Nanobody mutations against a DUF2442 domain-containing protein from Synechococcaceae

The site on this DUF2442 domain-containing protein from Synechococcaceae posed a problem of mixed chemistry. Its helices and loops placed nonpolar side chains, which favor burial, beside charged groups and exposed backbone, which need polar partners when they lose their water. The binder was a 113-residue nanobody (VHH). All structures and outcomes here came from a prediction model rather than from measurement, and may not reflect real binding.

Target sequence: MPLQLTALHLLEGTQIQVMFNDGRCAAVDLAPLLNGPVFRELQHPDAFRGCRLDPDLGTVVWPNGADLAPEAIYFQAFRDDPSLTQLFERWGYLPAGSTSATQR

Starting nanobody: QVQLQESGGGLVQPGGSLRLSCAASGTLSDIDLMGWYRQAPGKERELVASIDIDGGANYAESVEGRFTISRDNVKNTLYLQMNSLKPEDTAMYYCRDLIRGSWGQGTQVTVSS

The two are predicted to dock like this:
């Protein structure tokens, strides 16, 4: 089953509360995903808060047509979960043979 | 929204060099966190190198010191310079946009004696 977001609520700043179709939920800060030129204008609060959950794409979209991979959001939400390290390696968000380098 | 096309693969002798390119196109073609992956026959696709928007790079241990990832943000193009190539580097090489999840169609690299 492809990963999808099933719920989205705006929090403060660039944080969102999300639920995934695997039943997990988290508060996640999207700022690390918004650094590139595609997303630069979305750092402005009014632009960021224009996002919505697109039920066909199963992810967050903005009016300018930008979207995020559900896997990128999942990685941001759960990057410190050691049970998911091999998944994130396979997806390409962690190098092969990774372990949590520093607990925070 | 983004389309990725790899090029620059080919047949090379051990010790040789190749430079792969990945051109991004489409409506929102600017690139952010990008990676090169490879898949040898019968193996899972593995990360080779990644690079962030600021040029911070990370490499698989198997290619450390031999491969260099780079980017041209004006051309929206990702590069992989591959030096000191070995037969075990033989694989289909793919680029990926890790933020949006897009994959290229791949370019074949074959290192044969």
């Amino acid at each position: 089953m492809p990963l999808q977001l099933t719920a989205l609520h705006l929090l403060e700043g660039t944080q969102i509360q999300v639920m995934f179709n695997d039943g997990r939920c988290a508060a996640v800060d999207l700022a690390p995903l918004l650094n590139g030129p595609v997303f630069r204008e979305l750092q402005h609060p009014d632009a960021f808060r224009g996002c919505r959950l697109d039920p066909d794409l199963g992810t967050v979209v903005w009016p300018n047509g930008a979207d995020l991979a559900p896997e990128a959001i999942y990685f941001q939400a759960f990057r410190d979960d050691p049970s998911l390290t091999q998944l994130f390696e396979r997806w390409g968000y962690l190098p092969a043979g990774s372990t949590s380098a520093t607990q925070r | 929204q983004v389309q990725l096309q790899e090029s620059g693969g080919g047949l090379v002798q051990p010790g040789g060099s190749l430079r792969l390119s990945c051109a991004a196109s489409g409506t929102l073609s600017d690139i952010d966190l990008m990676g090169w992956y490879r898949q040898a026959p019968g193996k899972e696709r593995e990360l080779v190198a990644s690079i962030d928007i600021d040029g911070g790079a990370n490499y698989a241990e198997s290619v450390e010191g031999r491969f260099t990832i780079s980017r041209d943000n004006v051309k929206n193009t990702l590069y992989l310079q591959m030096n000191s190539l070995k037969p075990e580097d033989t694989a289909m090489y793919y680029c990926r946009d890790l933020i949006r999840g897009s994959w290229g169609q791949g370019t074949q690299v074959t290192v044969s004696s």

Residues were numbered sequentially along each chain, not by an antibody scheme. Each mutant was made from the baseline, the best design up to that point, and compared with it. The starting nanobody had no reliable modelled position on the target.

1. When I53L was applied to the binder's CDR2, predicted binding stayed about the same. The mutation only moved the branch point of a nonpolar side chain. Neither version could be placed reliably on the target, so there were no contacts to compare, and the baseline kept I53.

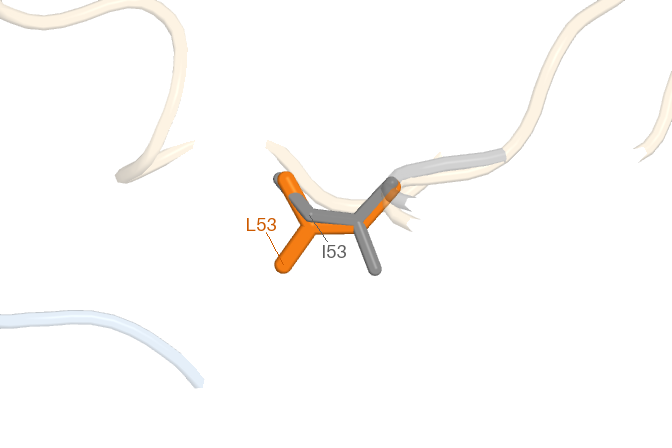
I53L, with the old binder laid onto the new pose and no target residue near enough to draw; close-ups show the old side chain in gray, the new one in orange and target residues in blue. These views use one predicted model apiece and draw its polar contacts as dashes; the text follows the consensus of the predictions, so the two can differ.

2. Our calculations indicated that N58F, in CDR2, disfavored complex formation. A small polar amide became a large aromatic ring, but the placement remained uncertain and no contact could account for the loss. N58 stayed.

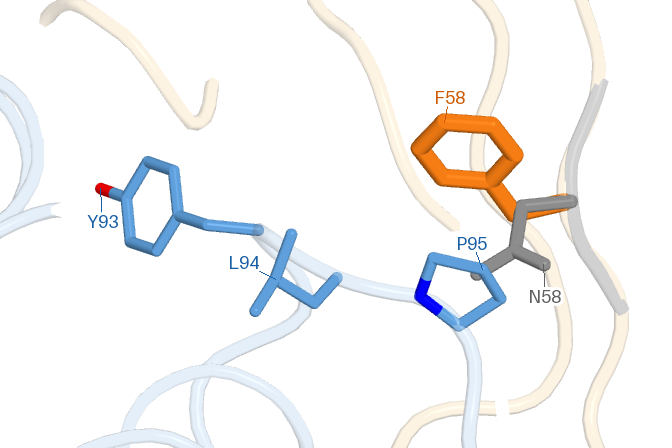
N58F near target Y93, L94 and P95, with the old binder laid onto the new pose.

3. With L98F in CDR3, predicted binding came out weaker than for the baseline. The ring offered more nonpolar surface, in a flatter and stiffer shape. The complex was still too poorly defined to supply a reason, and L98 was retained.

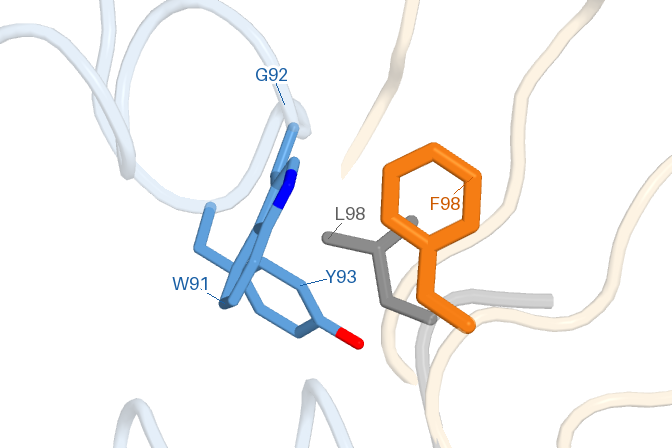
L98F with target W91, G92 and Y93.

4. The S50T mutant was predicted to bind more strongly. The nanobody now took up a defined position, with T50 of CDR2 resting against target G92. Threonine keeps the hydroxyl of serine and adds a methyl group, which may have suited the flat patch that a glycine leaves exposed. This mutant became the baseline.

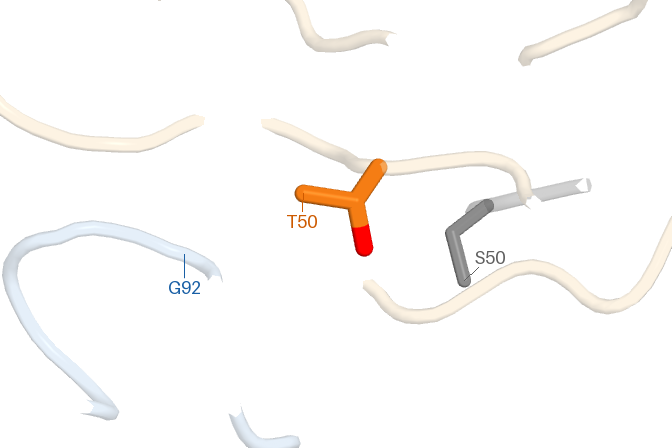
S50T with target G92.

5. When L33M was applied to the binder's CDR1, modelled binding strengthened greatly. Binder L33 had lain against target Y93, whereas M33 only grazed target G92. Elsewhere in CDR1, L28 gained contacts with target V38, G65 and A66. The benefit therefore seemed indirect: the unbranched, flexible methionine may have let the loop settle so that L28 reached this small nonpolar patch. The baseline became S50T+L33M.

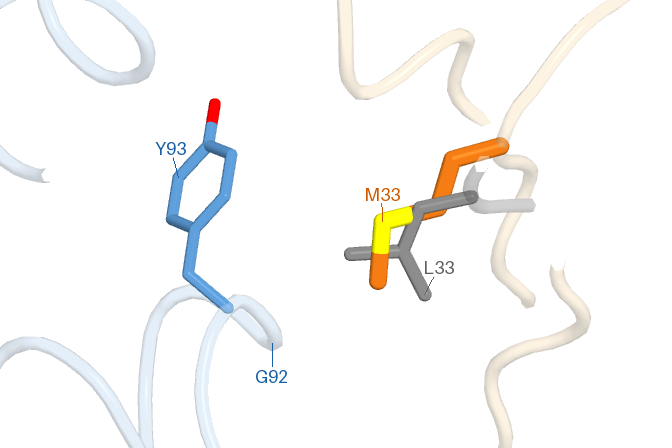
L33M with target G92 and Y93.

6. The calculations indicated that L98Q disfavored the complex. Binder L98 had nestled against target G92 and Y93, with a backbone hydrogen bond to Y93. Glutamine kept that bond and added one to the backbone of target W91, but gave up the nonpolar contacts. The new bond apparently did not repay that loss, and L98 stayed.

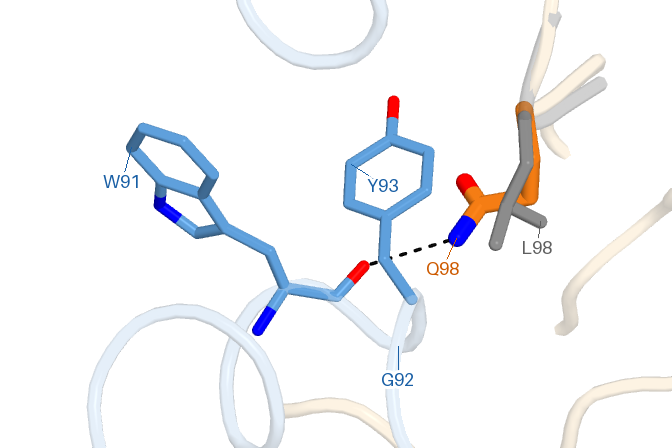
L98Q with target W91, G92 and Y93.

7. With L98I, computed binding came out weaker than for the baseline. Isoleucine preserved both the hydrogen bond and the packing with target Y93, but no longer covered target G92. Together with the glutamine and phenylalanine results, this suggested that the shape of leucine mattered as well as its nonpolar character. The mutation was dropped.

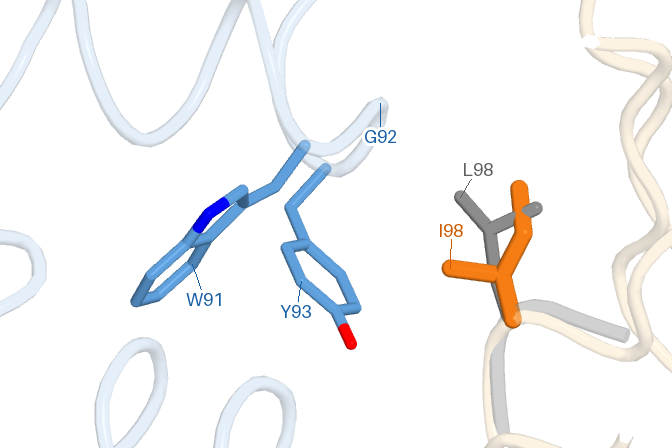
L98I with target W91, G92 and Y93.

8. The L28R mutant was expected to bind less strongly. Binder L28 had covered target V38, G65 and A66. Arginine still touched V38, and formed a salt bridge with target E41 and a hydrogen bond to the backbone of target N64, but it left G65 and A66. Polar bonds that compete with water were probably worth less here than a compact nonpolar fit. L28 was kept.

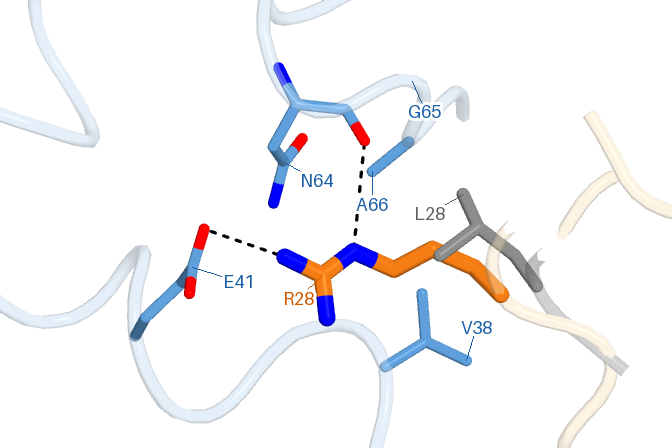
L28R with target V38, E41, N64, G65 and A66.

9. When R100L was applied to CDR3, predicted binding weakened sharply. Leucine lay against target F39 as arginine had, but the surrounding interface changed. Binder I99 lost F39, binder L28 lost target G65 and A66, and binder M33 picked up target Y93. Arginine may thus have helped hold the nanobody in an orientation that served both CDR1 and CDR3. The baseline was unchanged.

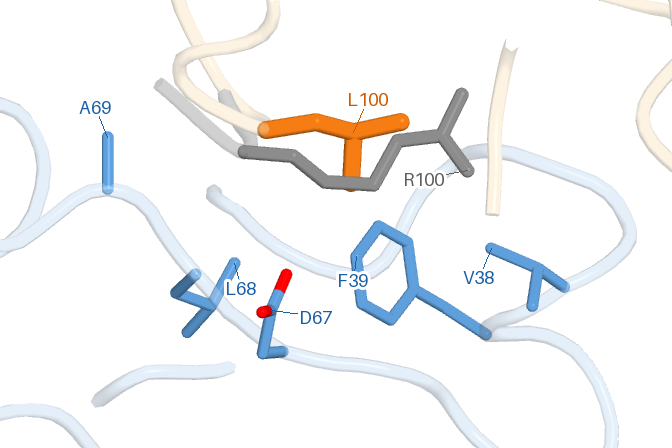
R100L with target V38, F39, D67, L68 and A69.

10. Our calculations indicated that N58L disfavored complex formation. Binder N58 and its leucine replacement both touched target P95, so the contacts did not explain the difference. As phenylalanine had also fared worse, the position may prefer a small polar residue even beside a proline. N58 remained.

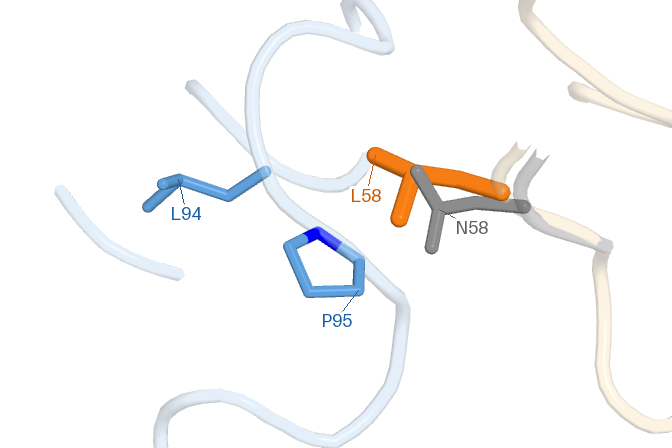
N58L with target L94 and P95.

11. With R100G, predicted binding came out far weaker than for the baseline. Removing the side chain ended the contact with target F39 and left only glancing contact with target D67, L68 and A69. Binder Q1 gained a hydrogen bond to D67, but binder L28 lost target V38, G65 and A66. A change at position 100 had again disturbed CDR1, and it was discarded.

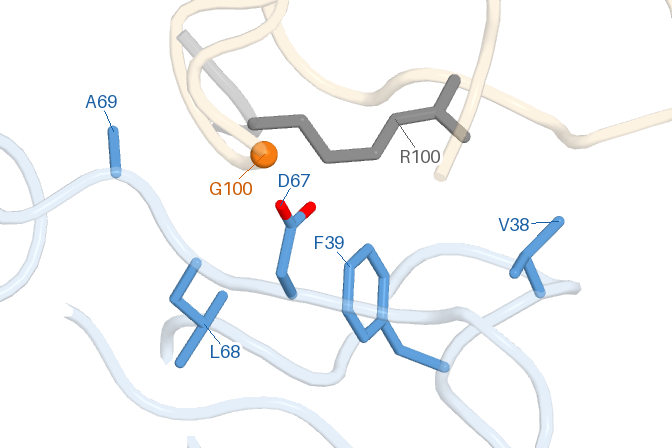
R100G with target V38, F39, D67, L68 and A69.

12. The T50Y mutant was predicted to bind far less strongly. Binder T50 had sat directly against target G92, and with tyrosine the model could no longer place the nanobody reliably. A ring of that size probably did not fit where the two proteins approached so closely. T50 stayed.

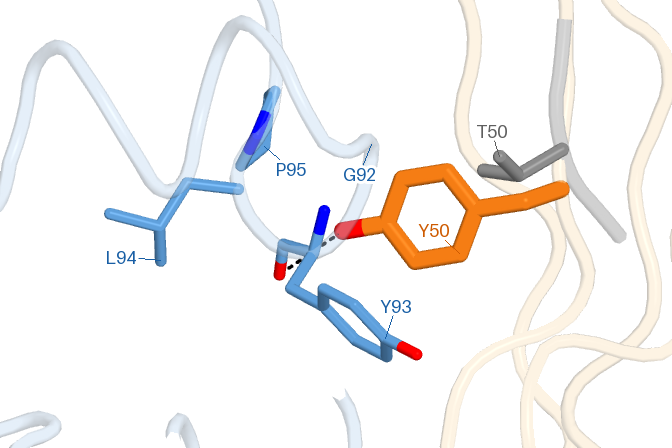
T50Y with target G92, Y93, L94 and P95.

13. When I53N was applied, modelled binding fell steeply. Binder I53 had leaned on the ring of target P37, while asparagine found no lasting partner, and binder L28 lost target G65 and A66. Since leucine had been neutral in the starting design, nonpolar bulk seemed to be what this position needed. I53 was retained.

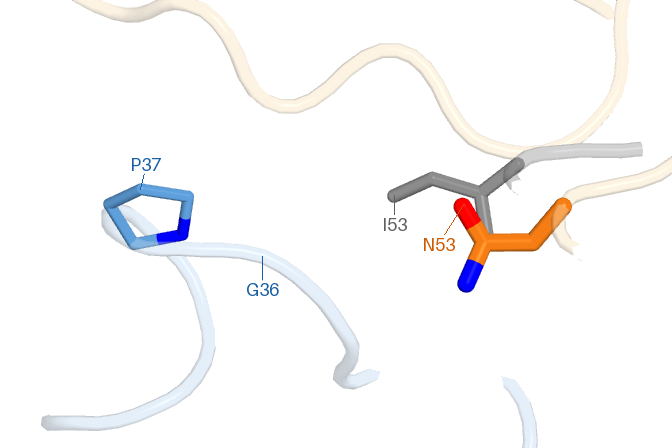
I53N with target G36 and P37.

14. The calculations indicated that I99E, in CDR3, strongly disfavored the complex. Binder I99 had pressed against target F39 and shared a backbone-to-backbone hydrogen bond with target A69. With glutamate, no dependable binding position emerged. The likely cause was the cost of bringing a charge into nonpolar surroundings, and the baseline kept I99.

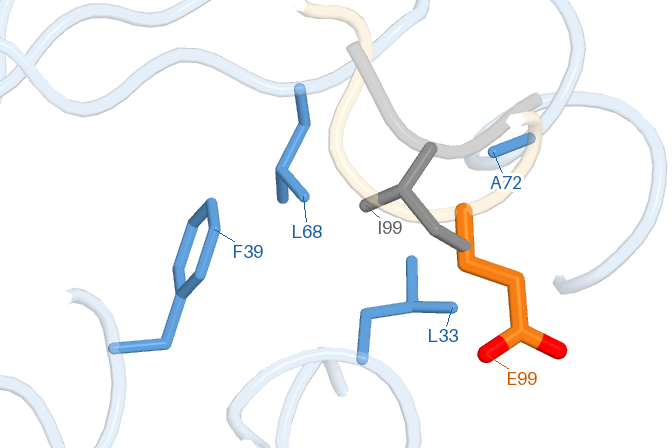
I99E with target L33, F39, L68 and A72.

15. With T50S, which restored the original serine while keeping M33, predicted binding came out far weaker than for the baseline. Serine still touched target G92 and even added a hydrogen bond to its backbone, while binder M33 gained contact with target Y93. These contacts did not explain the loss, although the methyl group of threonine may have set the spacing between the proteins. T50 was kept.

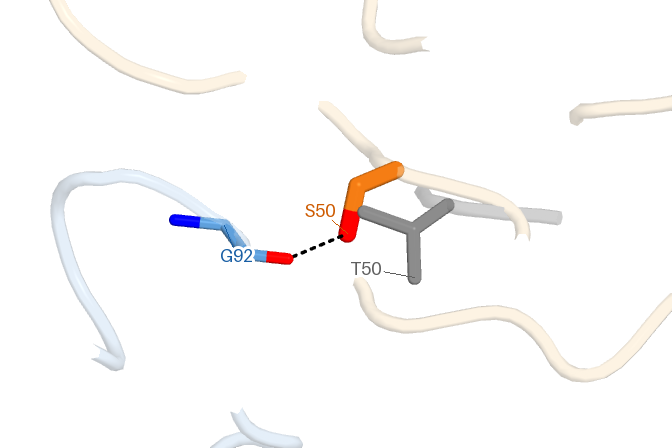
T50S with target G92.

16. The I99H mutant was expected to bind much less strongly. Histidine preserved the backbone hydrogen bond with target A69, but its side chain met the target's L33 instead of F39. The backbone bond alone was evidently insufficient. Like glutamate, the polar ring seemed a poor substitute for an aliphatic group beside F39, and I99 stayed.

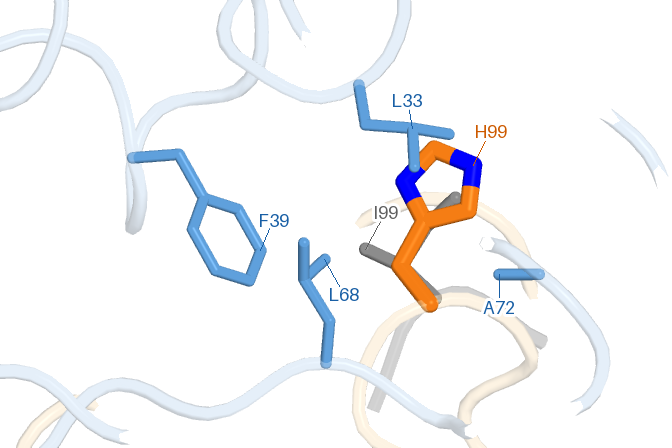
I99H with target L33, F39, L68 and A72.

17. When R100W was applied, predicted binding weakened greatly. Binder R100 had lain along target F39, but with tryptophan the complex lost its defined arrangement. Glycine, leucine and tryptophan had now all fared much worse, which suggested a need for the long, flexible chain of arginine or its charged tip. The contacts did not show which. R100 remained.

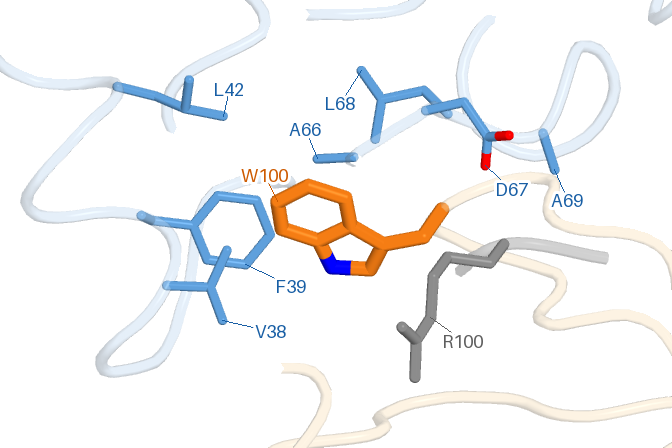
R100W with target V38, F39, L42, A66, D67, L68 and A69.

18. Our calculations indicated that D30G, in CDR1, strongly disfavored complex formation. Binder D30 had rested against target P37, whereas glycine merely brushed P37 and its neighbor V38. Losing that packing, and perhaps loosening the loop that carried L28, could account for the result. The baseline kept D30.

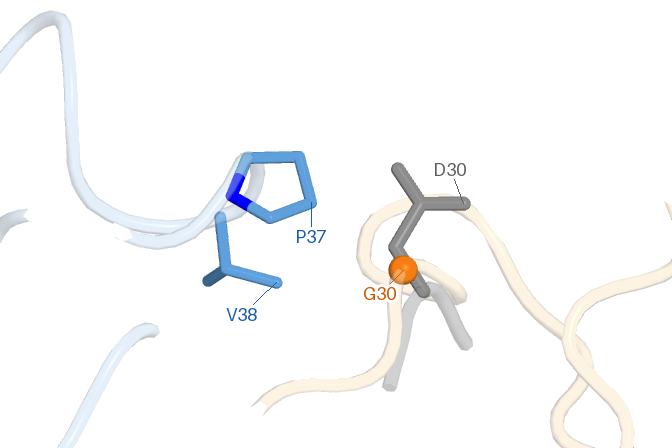
D30G with target P37 and V38.

19. With G101R in CDR3, predicted binding came out stronger than for the baseline. Glycine had only skimmed target A69. Arginine lay against target L57 and P70 and hydrogen-bonded to the backbone of L57, with a further backbone hydrogen bond to target D67. Binder L28 also gained contact with target N64. The long side chain appeared to extend the interface onto unused surface, and the mutation was carried forward.

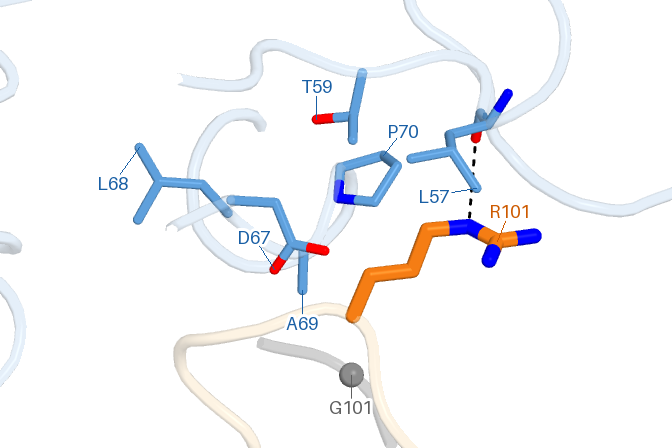
G101R with target L57, T59, D67, L68, A69 and P70.

The best design overall was L33M+S50T+G101R. It was predicted to bind far better than the starting nanobody, and its interface was modelled with confidence.

Final nanobody: QVQLQESGGGLVQPGGSLRLSCAASGTLSDIDMMGWYRQAPGKERELVATIDIDGGANYAESVEGRFTISRDNVKNTLYLQMNSLKPEDTAMYYCRDLIRRSWGQGTQVTVSS

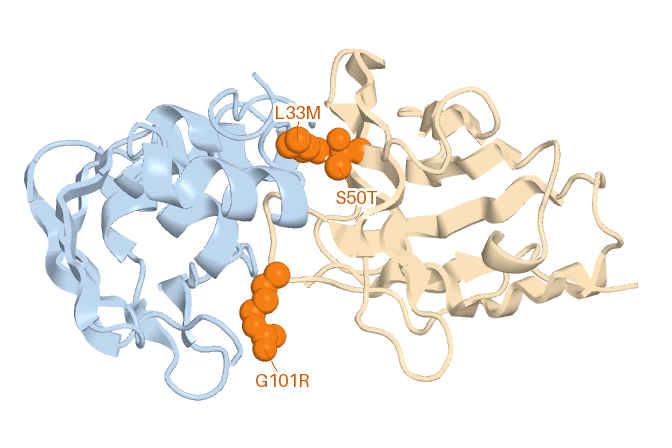
The whole final complex, with the target in pale blue, the binder in pale orange and the side chains that differ from the start as orange spheres.

The predictions favored a binder whose CDR3 carried much of the interface. They called for leucine at 98 against target G92 and Y93, an aliphatic residue at 99 against target F39, arginine at 100 along target V38 and F39, and arginine at 101 reaching target L57 and P70. Backbone hydrogen bonds tied this loop to target Y93, A69 and D67. Binder R96 added a salt bridge with target E71, and framework residues Y37 and L47 met target W91 and G92, though none of these three was varied.

In CDR1, the model favored nonpolar L28 over target V38 and N64 to A66, D30 against target P37, and methionine at 33, apparently for its effect on L28. In CDR2, it favored threonine at 50 against target G92, asparagine at 58 beside target P95, and a nonpolar residue at 53, although I53 was not among the final contacts.

The predictions argued against polar or charged replacements at binder positions 28, 53, 98 and 99, aromatic rings at 50, 58, 98 and 100, and glycine at 30 or 100. They also disfavored exchanging a close nonpolar fit for a hydrogen bond or salt bridge. New polar bonds accompanied a predicted gain only when they came with added packing and left the L28 patch intact.